Editing an antibody Fv against a DUF943 family protein

The target was a DUF943 family protein from Erwinia tracheiphila: MRDQQVCVTTDILVNNFPYTDKGKIDWWLKNKDMFKEKYGIPKPDSDGSFTVNFWDFGDGYVETDGYDRLCFSDMKPPLNCINKNSLMFVKNGKNTGMSFWVDGGIYRVKENGKTVKSNYE

The starting Fv, numbered sequentially along each chain, was: VH: EVQLVESGGGLVQPKGSLKLSCATSGFTFSNYTMHWVRQAPGKDLEWVARIRSKSKNYATYYAASVKDRITISRDDSQSMLYLEMNSLRSEDTAMYYCVRQDEITLLPLFDFWGQGTTLTVSS VL: EIQMTQTTSSLSASLGDRVTISCRASQDINGFLNWYQQQPDGAVKLLIYYAEDLHSGVPSRFSGSGSGTDYSLTITNLEQEDIATYFCQQASRYSSTFGGGTKLEIK

Structure prediction before any mutation:
């Protein structure tokens, strides 16, 4: 089943997201101009920093479990939460630069433009 | 709310053994990598061991200073973390912290710490 | 292993002051540096992760900066509750190492 949703601010709920780390990163790079044009995402701070979170929508909205679910206060309870299944964070840090936080680790964009895996075992 | 409560510390003779426990609540324990971190009196914090979640086949890792003397283990059905220590030495005297690794950000950072339990190895 | 150095072991400051605590790594850690606060009673909590990102619930008067081998924690508008020891931690390797700590006292 395919369903893609854009959620409030920096949290984006998706279905049918690429499964591989490279696929996820390439997908963002291919679609980032569309997100900026249509949704104004990312929304940089004054120093240019931002974070965009991609969450798996999975089985849709669920009730809070009191523990580890992400809940949206602007939605009507009880079905206002998702399971926290992170697919990717796209981050631009003031001092840390651009990075992609995916299943296999954190990939950083170096000064030479290359994207390299930067955290280890 | 997330809670980590260590127990089982105390006074032990050199070459003795002790098993520390950490009771956890307020989160889905089986999804998290867990650690032990210790601090000897007046010394730096020292990472001791980790045990991965069920999905990572409970893989264990140890600091070189404690390898072969310490076993980290967990019981997901009771939400308990353990540290079994053998052949205790005076340098094992420390406050021992039960620590949760944040798995959501995919960064090995320690987002919740217990209050600690003190192990003293007598001279 | 990667050694973390906090050369200042203690600091005294007045309420409302701005202080900066430094941390140096023995090699490039690519921004994989976290900051922790340890209360006098021993309780520890995460403040900053990935050099500059605030953990949930941490006041904005805390900030982190740095890259490569040199990192800092800045606390502005010091409050009484900020009396604590502050530790840096490298997270570039899973066998993490910690700095020696900087004890902050309010005069």
């Amino acid at each position: 089943m395919r369903d893609q949703q854009v959620c409030v601010t920096t949290d984006i709920l998706v279905n049918n997201f690429p499964y591989t780390d490279k696929g996820k990163i390439d997908w963002w790079l291919k679609n980032k101009d569309m997100f900026k044009e249509k949704y104004g995402i990312p929304k940089p701070d004054s120093d240019g920093s931002f974070t965009v979170n991609f969450w798996d929508f999975g089985d849709g909205y669920v009730e809070t479990d009191g523990y580890d679910r992400l809940c949206f206060s602007d939605m009507k309870p009880p079905l206002n939460c998702i399971n926290k299944n992170s697919l990717m964070f796209v981050k631009n840090g003031k001092n840390t630069g651009m990075s992609f936080w995916v299943d296999g680790g954190i990939y950083r964009v170096k000064e030479n433009g290359k994207t390299v895996k930067s955290n280890y075992e | 709310e997330v809670q980590l409560v260590e127990s089982g510390g105390g006074l032990v003779q050199p070459k003795g053994s002790l098993k520390l426990s950490c009771a956890t609540s307020g989160f889905t324990f089986s999804n998290y990598t867990m650690h032990w971190v210790r601090q000897a009196p007046g010394k730096d914090l020292e990472w001791v061991a980790r045990i991965r979640s069920k999905s990572k086949n409970y893989a264990t890792y140890y600091a070189a200073s404690v390898k072969d003397r310490i076993t980290i283990s967990r019981d997901d059905s009771q939400s308990m973390l353990y540290l079994e220590m053998n052949s205790l030495r005076s340098e094992d005297t420390a406050m021992y912290y039960c620590v949760r690794q944040d798995e959501i950000t995919l960064l090995p950072l320690f987002d919740f710490w217990g209050q600690g339990t003190t192990l003293t190895v007598s001279s | 292993e990667i050694q973390m150095t906090q050369t200042t072991s203690s600091l005294s400051a007045s309420l409302g002051d701005r202080v900066t605590i430094s941390c140096r790594a023995s090699q490039d850690i690519n921004g994989f540096l976290n900051w922790y606060q340890q209360q006098p009673d021993g309780a520890v909590k995460l403040l900053i992760y990935y050099a500059e990102d605030l953990h949930s619930g941490v006041p904005s008067r805390f900030s982190g900066s740095g890259s490569g081998t040199d990192y800092s924690l800045t606390i502005t508008n010091l409050e009484q509750e900020d009396i604590a020891t502050y530790f840096c931690q490298q997270a570039s390797r899973y066998s993490s190492t910690f700095g020696g700590g900087t004890k902050l006292e309010i005069k």

All structures and binding outcomes here were predicted computationally, and none was measured.

Following VL Gly31 to His, the Fv was predicted to bind about as strongly as the starting design, the initial reference. This CDR-L1 glycine had only grazed target Thr96, whereas histidine packed against it and hydrogen-bonded to target Arg108. Losses elsewhere, including VL Glu52 packing on target Gly93 and Lys94, may have offset that gain. The edit was not kept.

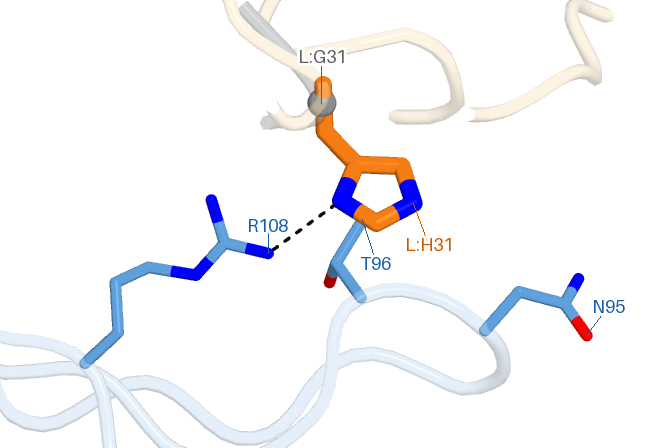
VL Gly31 to His near target Asn95, Thr96 and Arg108, with the old side chain gray, the new one orange and target residues blue. In every panel, a dashed line is a polar contact in that particular model; a bond that most other predictions lack is treated as absent in the text.

Once VL Tyr50 to Gly was introduced, the modelled interaction weakened. In CDR-L2, the tyrosine had packed against target Thr96 and Trp101 and hydrogen-bonded to Arg108. Glycine offers neither a ring nor a hydroxyl, and the mutant could not be placed reliably on the target. Tyrosine stayed.

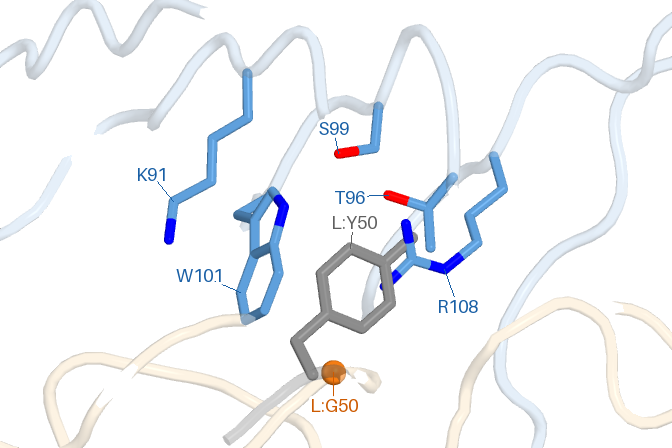
VL Tyr50 to Gly near target Thr96, Trp101 and Arg108.

The VH Arg50 to Tyr mutant was expected to bind about as tightly as the reference. Neither side chain at this CDR-H2 position touched the target consistently, which probably explains the indifference despite a few contacts shifting elsewhere. Arginine was retained.

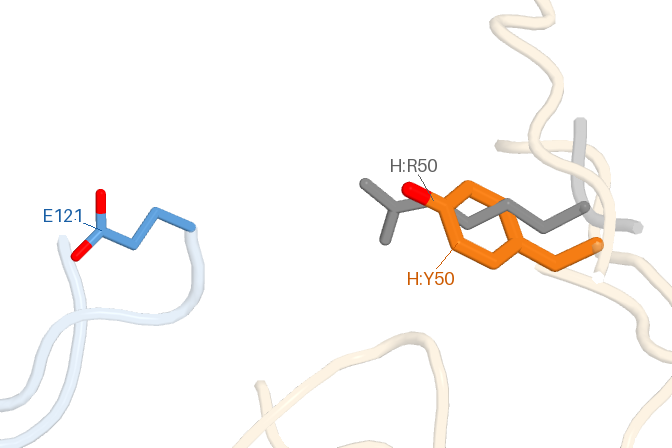
VH Arg50 to Tyr, shown with target Glu121.

As for VH Leu106 to Pro, the prediction was tighter binding. The CDR-H3 leucine had rested on target Val102. Proline instead packed against target Gly105 and Ile106, and its backbone hydrogen-bonded to Asn119. Proline restricts the backbone, so it may have held the loop in a shape that suited this surface. This mutant became the reference.

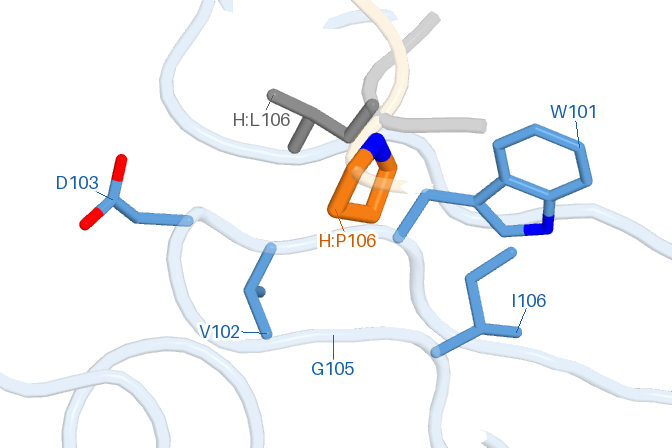
VH Leu106 to Pro near target Val102, Gly105 and Ile106.

On this new background, VL Gly31 to His seemed to leave predicted affinity about where it was. Histidine again packed on target Thr96, now without the bond to Arg108. VL Asn30 lost its packing on target Arg108, and the VH Pro106 backbone bond moved from target Asn119 to Tyr120. This looked like an exchange of contacts, and glycine stayed.

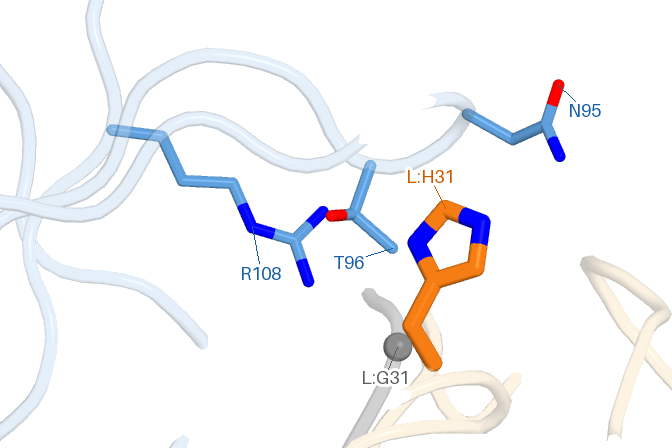
VL Gly31 to His beside target Asn95, Thr96 and Arg108.

For VL Tyr50 to Phe, computed affinity declined sharply from the reference. Phenylalanine keeps the ring that had lain against target Thr96 and Trp101 but lacks the hydroxyl that had bonded to Arg108. No dependable binding pose emerged, suggesting that the ring alone was insufficient here. The edit was discarded.

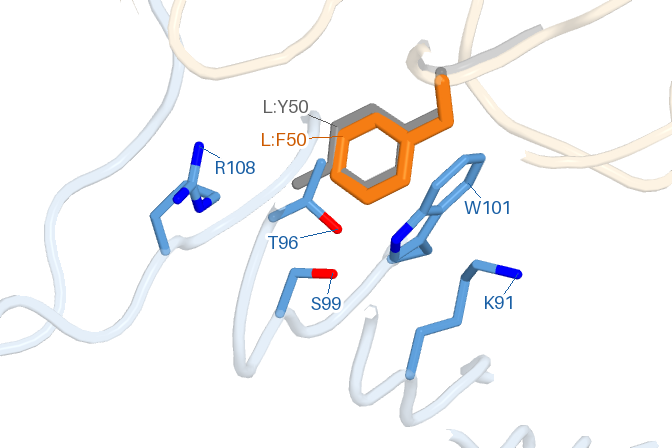
VL Tyr50 to Phe near target Thr96, Trp101 and Arg108.

Following VH Glu103 to Lys, the Fv was predicted to bind more weakly. The CDR-H3 glutamate had sat near the similarly charged target Asp68, and lysine removed that pairing while hydrogen-bonding to the backbone of target Lys84. However, the backbone bonds from VH Pro106 to target Asn119 and from VL Ser92 to target Tyr120 disappeared. Relieving a local repulsion may have come at the expense of fit elsewhere, and glutamate remained.

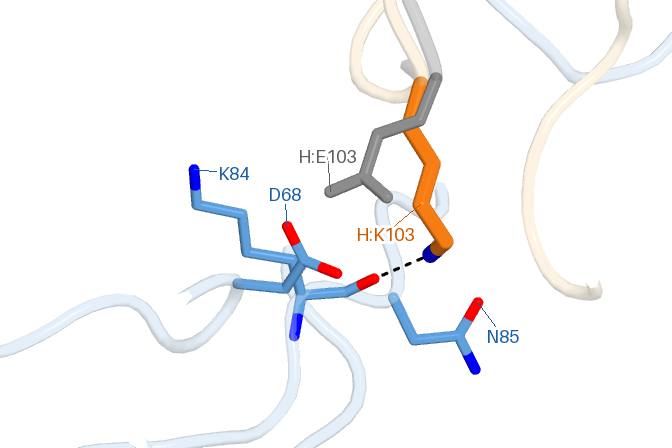
VH Glu103 to Lys near target Asp68 and Lys84.

Once VL Glu52 to Asp was introduced, the predicted interaction weakened greatly. This CDR-L2 glutamate had packed along the target loop from Gly93 to Asn95, hydrogen-bonding to the backbone of Lys94 and Asn95 and to the Asn95 side chain. The mutant had no trustworthy pose. Aspartate has the same charge but is one methylene shorter, so reach probably mattered. It was not kept.

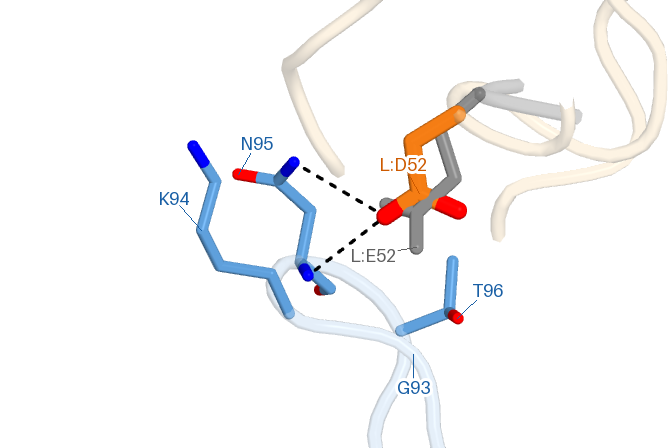
VL Glu52 to Asp beside the target loop from Gly93 to Thr96.

The VL Glu52 to Thr mutant was expected to bind far more weakly than the reference. It too could not be positioned with confidence. Threonine is short, branched and neutral, and its hydroxyl presumably could not replace a carboxylate accepting several hydrogen bonds from target Lys94 and Asn95. Glutamate stayed.

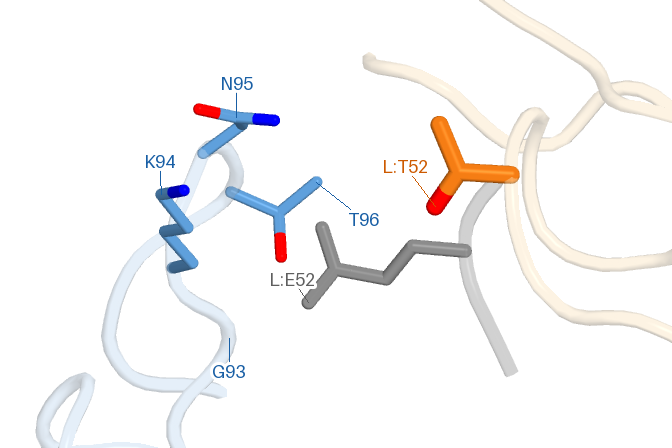
VL Glu52 to Thr beside target Gly93, Lys94, Asn95 and Thr96.

With VL Asp53 to Gly, the prediction was much looser binding. The CDR-L2 aspartate had formed a salt bridge with target Lys91, and without it the pose became uncertain. Losing the charge pair was the likeliest cause, although glycine could also have loosened the loop. The reference was unchanged.

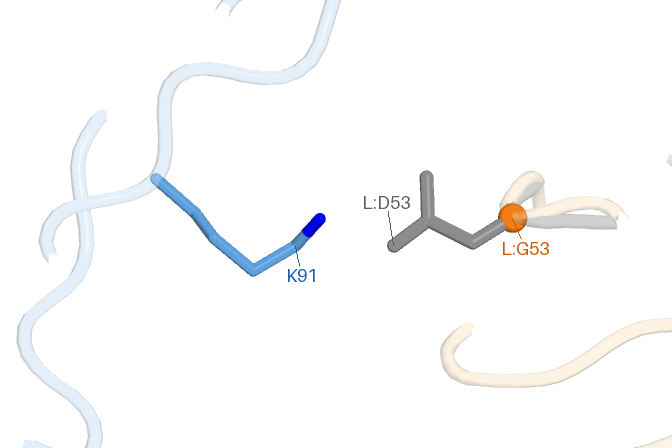
VL Asp53 to Gly, shown with target Lys91.

VH Ile104 to Ala appeared to lower predicted affinity. From CDR-H3, isoleucine had packed against target Trp55, Lys84 and Phe89, while alanine merely brushed Ser86 and Phe89. Contacts from VH Pro106 and VL Phe32 to target Asn119 also went. A methyl group was probably too small to cover this largely aromatic patch, and isoleucine was retained.

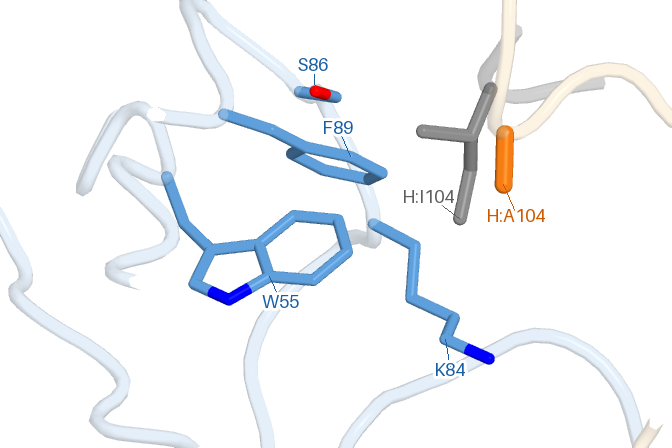
VH Ile104 to Ala near target Trp55, Lys84, Ser86 and Phe89.

For VL Asn30 to Gln, computed affinity showed no real departure from the reference. The CDR-L1 asparagine had packed on target Arg108 and Ser118, bonding through its own backbone to Arg108 and through its side chain to the Ser118 backbone. Glutamine kept the Arg108 contacts and bonded to the Ser118 side chain instead. The longer amide apparently did much the same job and was not adopted.

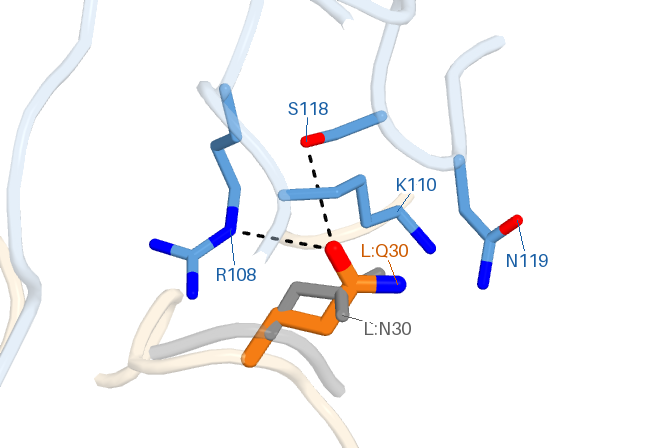
VL Asn30 to Gln near target Arg108 and Ser118.

Following VL Asn30 to Glu, the Fv was predicted to bind more strongly. In place of asparagine's contacts, glutamate hydrogen-bonded to target Ser118 and formed a salt bridge with Lys110. Since the similarly sized glutamine had made little difference, negative charge near target Arg108 and Lys110 was the likely benefit. VL Glu52 also gained a bond to target Thr96, while some contacts with target Asn119 were lost. This became the reference.

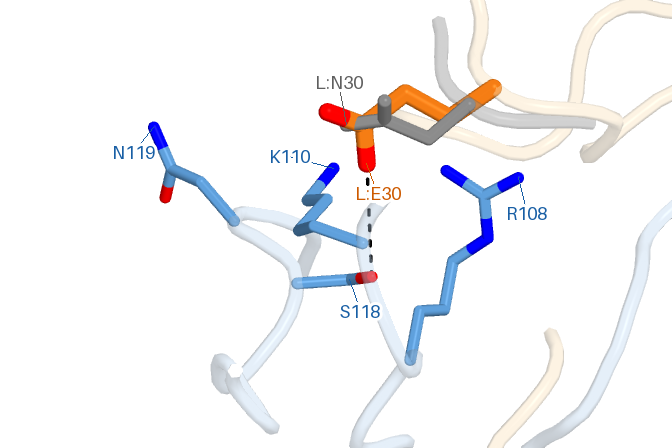
VL Asn30 to Glu near target Arg108, Lys110 and Ser118.

Once VH Thr105 to Ile was introduced, the modelled interaction persisted at about the same strength. Both beta-branched side chains packed from CDR-H3 against target Trp101, so the hydroxyl seemed dispensable and extra hydrophobic bulk brought no evident benefit. Threonine stayed.

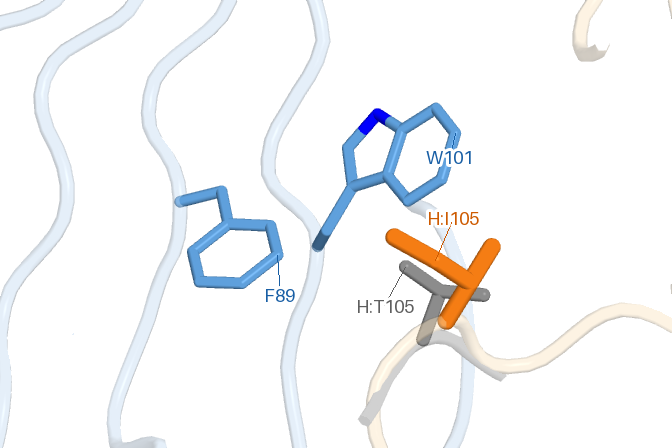
VH Thr105 to Ile near target Phe89 and Trp101.

The VL Glu52 to Tyr mutant was expected to bind far more weakly than the reference. Glutamate had been hydrogen-bonding along target Lys94, Asn95 and Thr96, whereas tyrosine only packed on the latter two. The pose shifted and VL Tyr50 lost its bond to target Arg108, while a new salt bridge between VH Lys56 and target Asp103 evidently did not compensate. Together with aspartate and threonine, this suggested a need for both glutamate's length and its carboxylate. The edit was dropped.

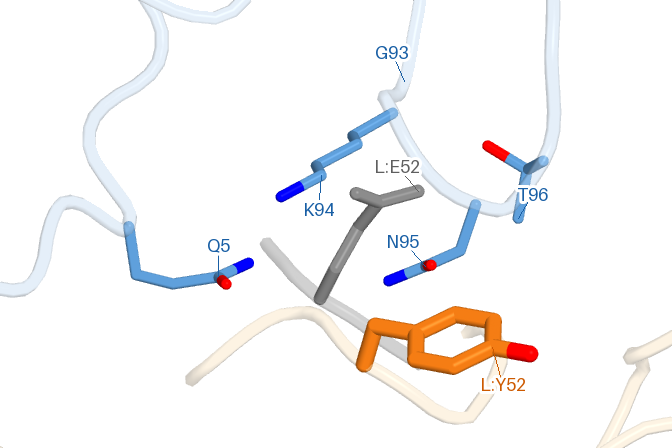
VL Glu52 to Tyr beside target Gly93, Lys94, Asn95 and Thr96.

As for VL Ser96 to Arg, the prediction was tighter binding. The CDR-L3 serine had made no consistent contact, but arginine reached the backbone of Glu121, the last residue of the target sequence. VL Tyr94 gained a backbone bond to that residue, and VH Pro108 packed on target Tyr120. A long, positive hydrogen-bond donor plausibly suited this acidic end, enough to outweigh losses that included the VL Glu30 salt bridge and VH Ile104 packing on target Phe89. This mutant became the reference.

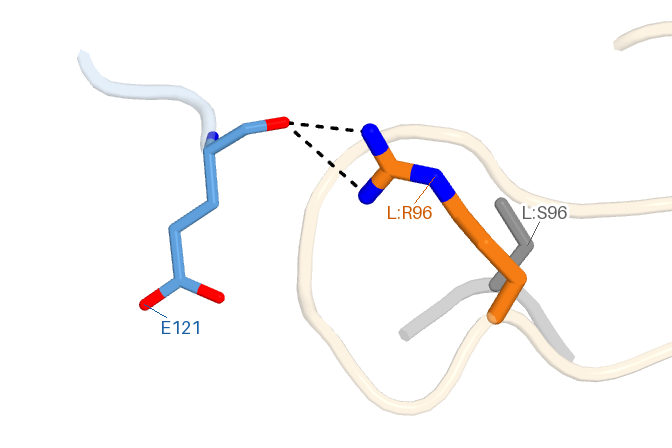
VL Ser96 to Arg, shown with target Glu121.

Against that reference, VL Gly31 to His seemed to leave predicted affinity roughly where it was. Glycine had lightly touched target Thr96 and Arg108. Histidine packed on Thr96, but backbone bonds linking VL Glu30 to target Arg108 and VL Gly66 to target Asn95 were lost. Again the added packing brought no net gain, and glycine stayed.

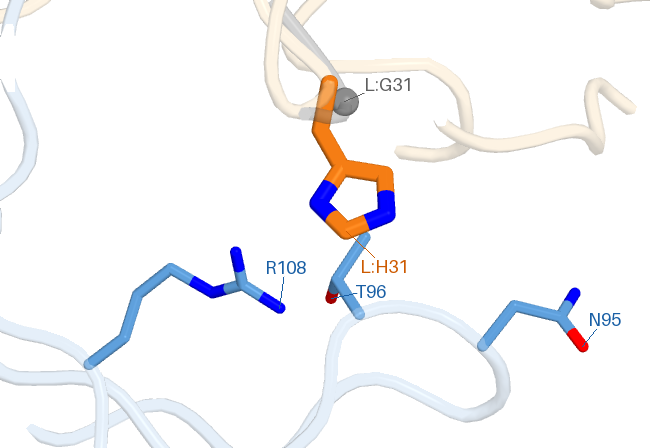
VL Gly31 to His, shown with target Asn95, Thr96 and Arg108.

The best design carried VH Leu106 to Pro, VL Asn30 to Glu and VL Ser96 to Arg. It was predicted to bind far better than the starting Fv, with a confidently modelled interface.

Its sequence was: VH: EVQLVESGGGLVQPKGSLKLSCATSGFTFSNYTMHWVRQAPGKDLEWVARIRSKSKNYATYYAASVKDRITISRDDSQSMLYLEMNSLRSEDTAMYYCVRQDEITPLPLFDFWGQGTTLTVSS VL: EIQMTQTTSSLSASLGDRVTISCRASQDIEGFLNWYQQQPDGAVKLLIYYAEDLHSGVPSRFSGSGSGTDYSLTITNLEQEDIATYFCQQASRYSRTFGGGTKLEIK

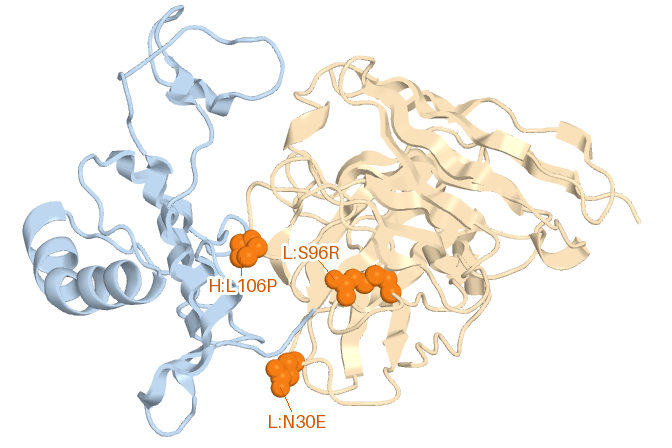
The whole final complex, with the target pale blue, the Fv pale orange and side chains that differ from the start as orange spheres.

Overall, the predictions favored leaving the CDR-L2 contacts intact: VL Glu52 bonding to the target loop at Lys94 to Thr96, VL Asp53 pairing with target Lys91, and VL Tyr50 against target Thr96 and Trp101. The tyrosine's bond to target Arg108 was absent from the final model, so that bond may not fully explain its advantage over phenylalanine. In CDR-H3, they favored a sizeable hydrophobic side chain at VH 104 against target Trp55, and proline at VH 106 by target Trp101 and Gly105. They also favored glutamate at VL 30 near the target's basic residues, although its salt bridge did not persist, and arginine at VL 96 reaching target Glu121.

The edits tried at VH 50, VH 105 and VL 31 were tolerated without predicted benefit. The changes to avoid, by these predictions, were shrinking VH Ile104, reversing the charge of VH Glu103, and replacing VL Tyr50, Glu52 or Asp53, where even the conservative Tyr50 to Phe and Glu52 to Asp were costly.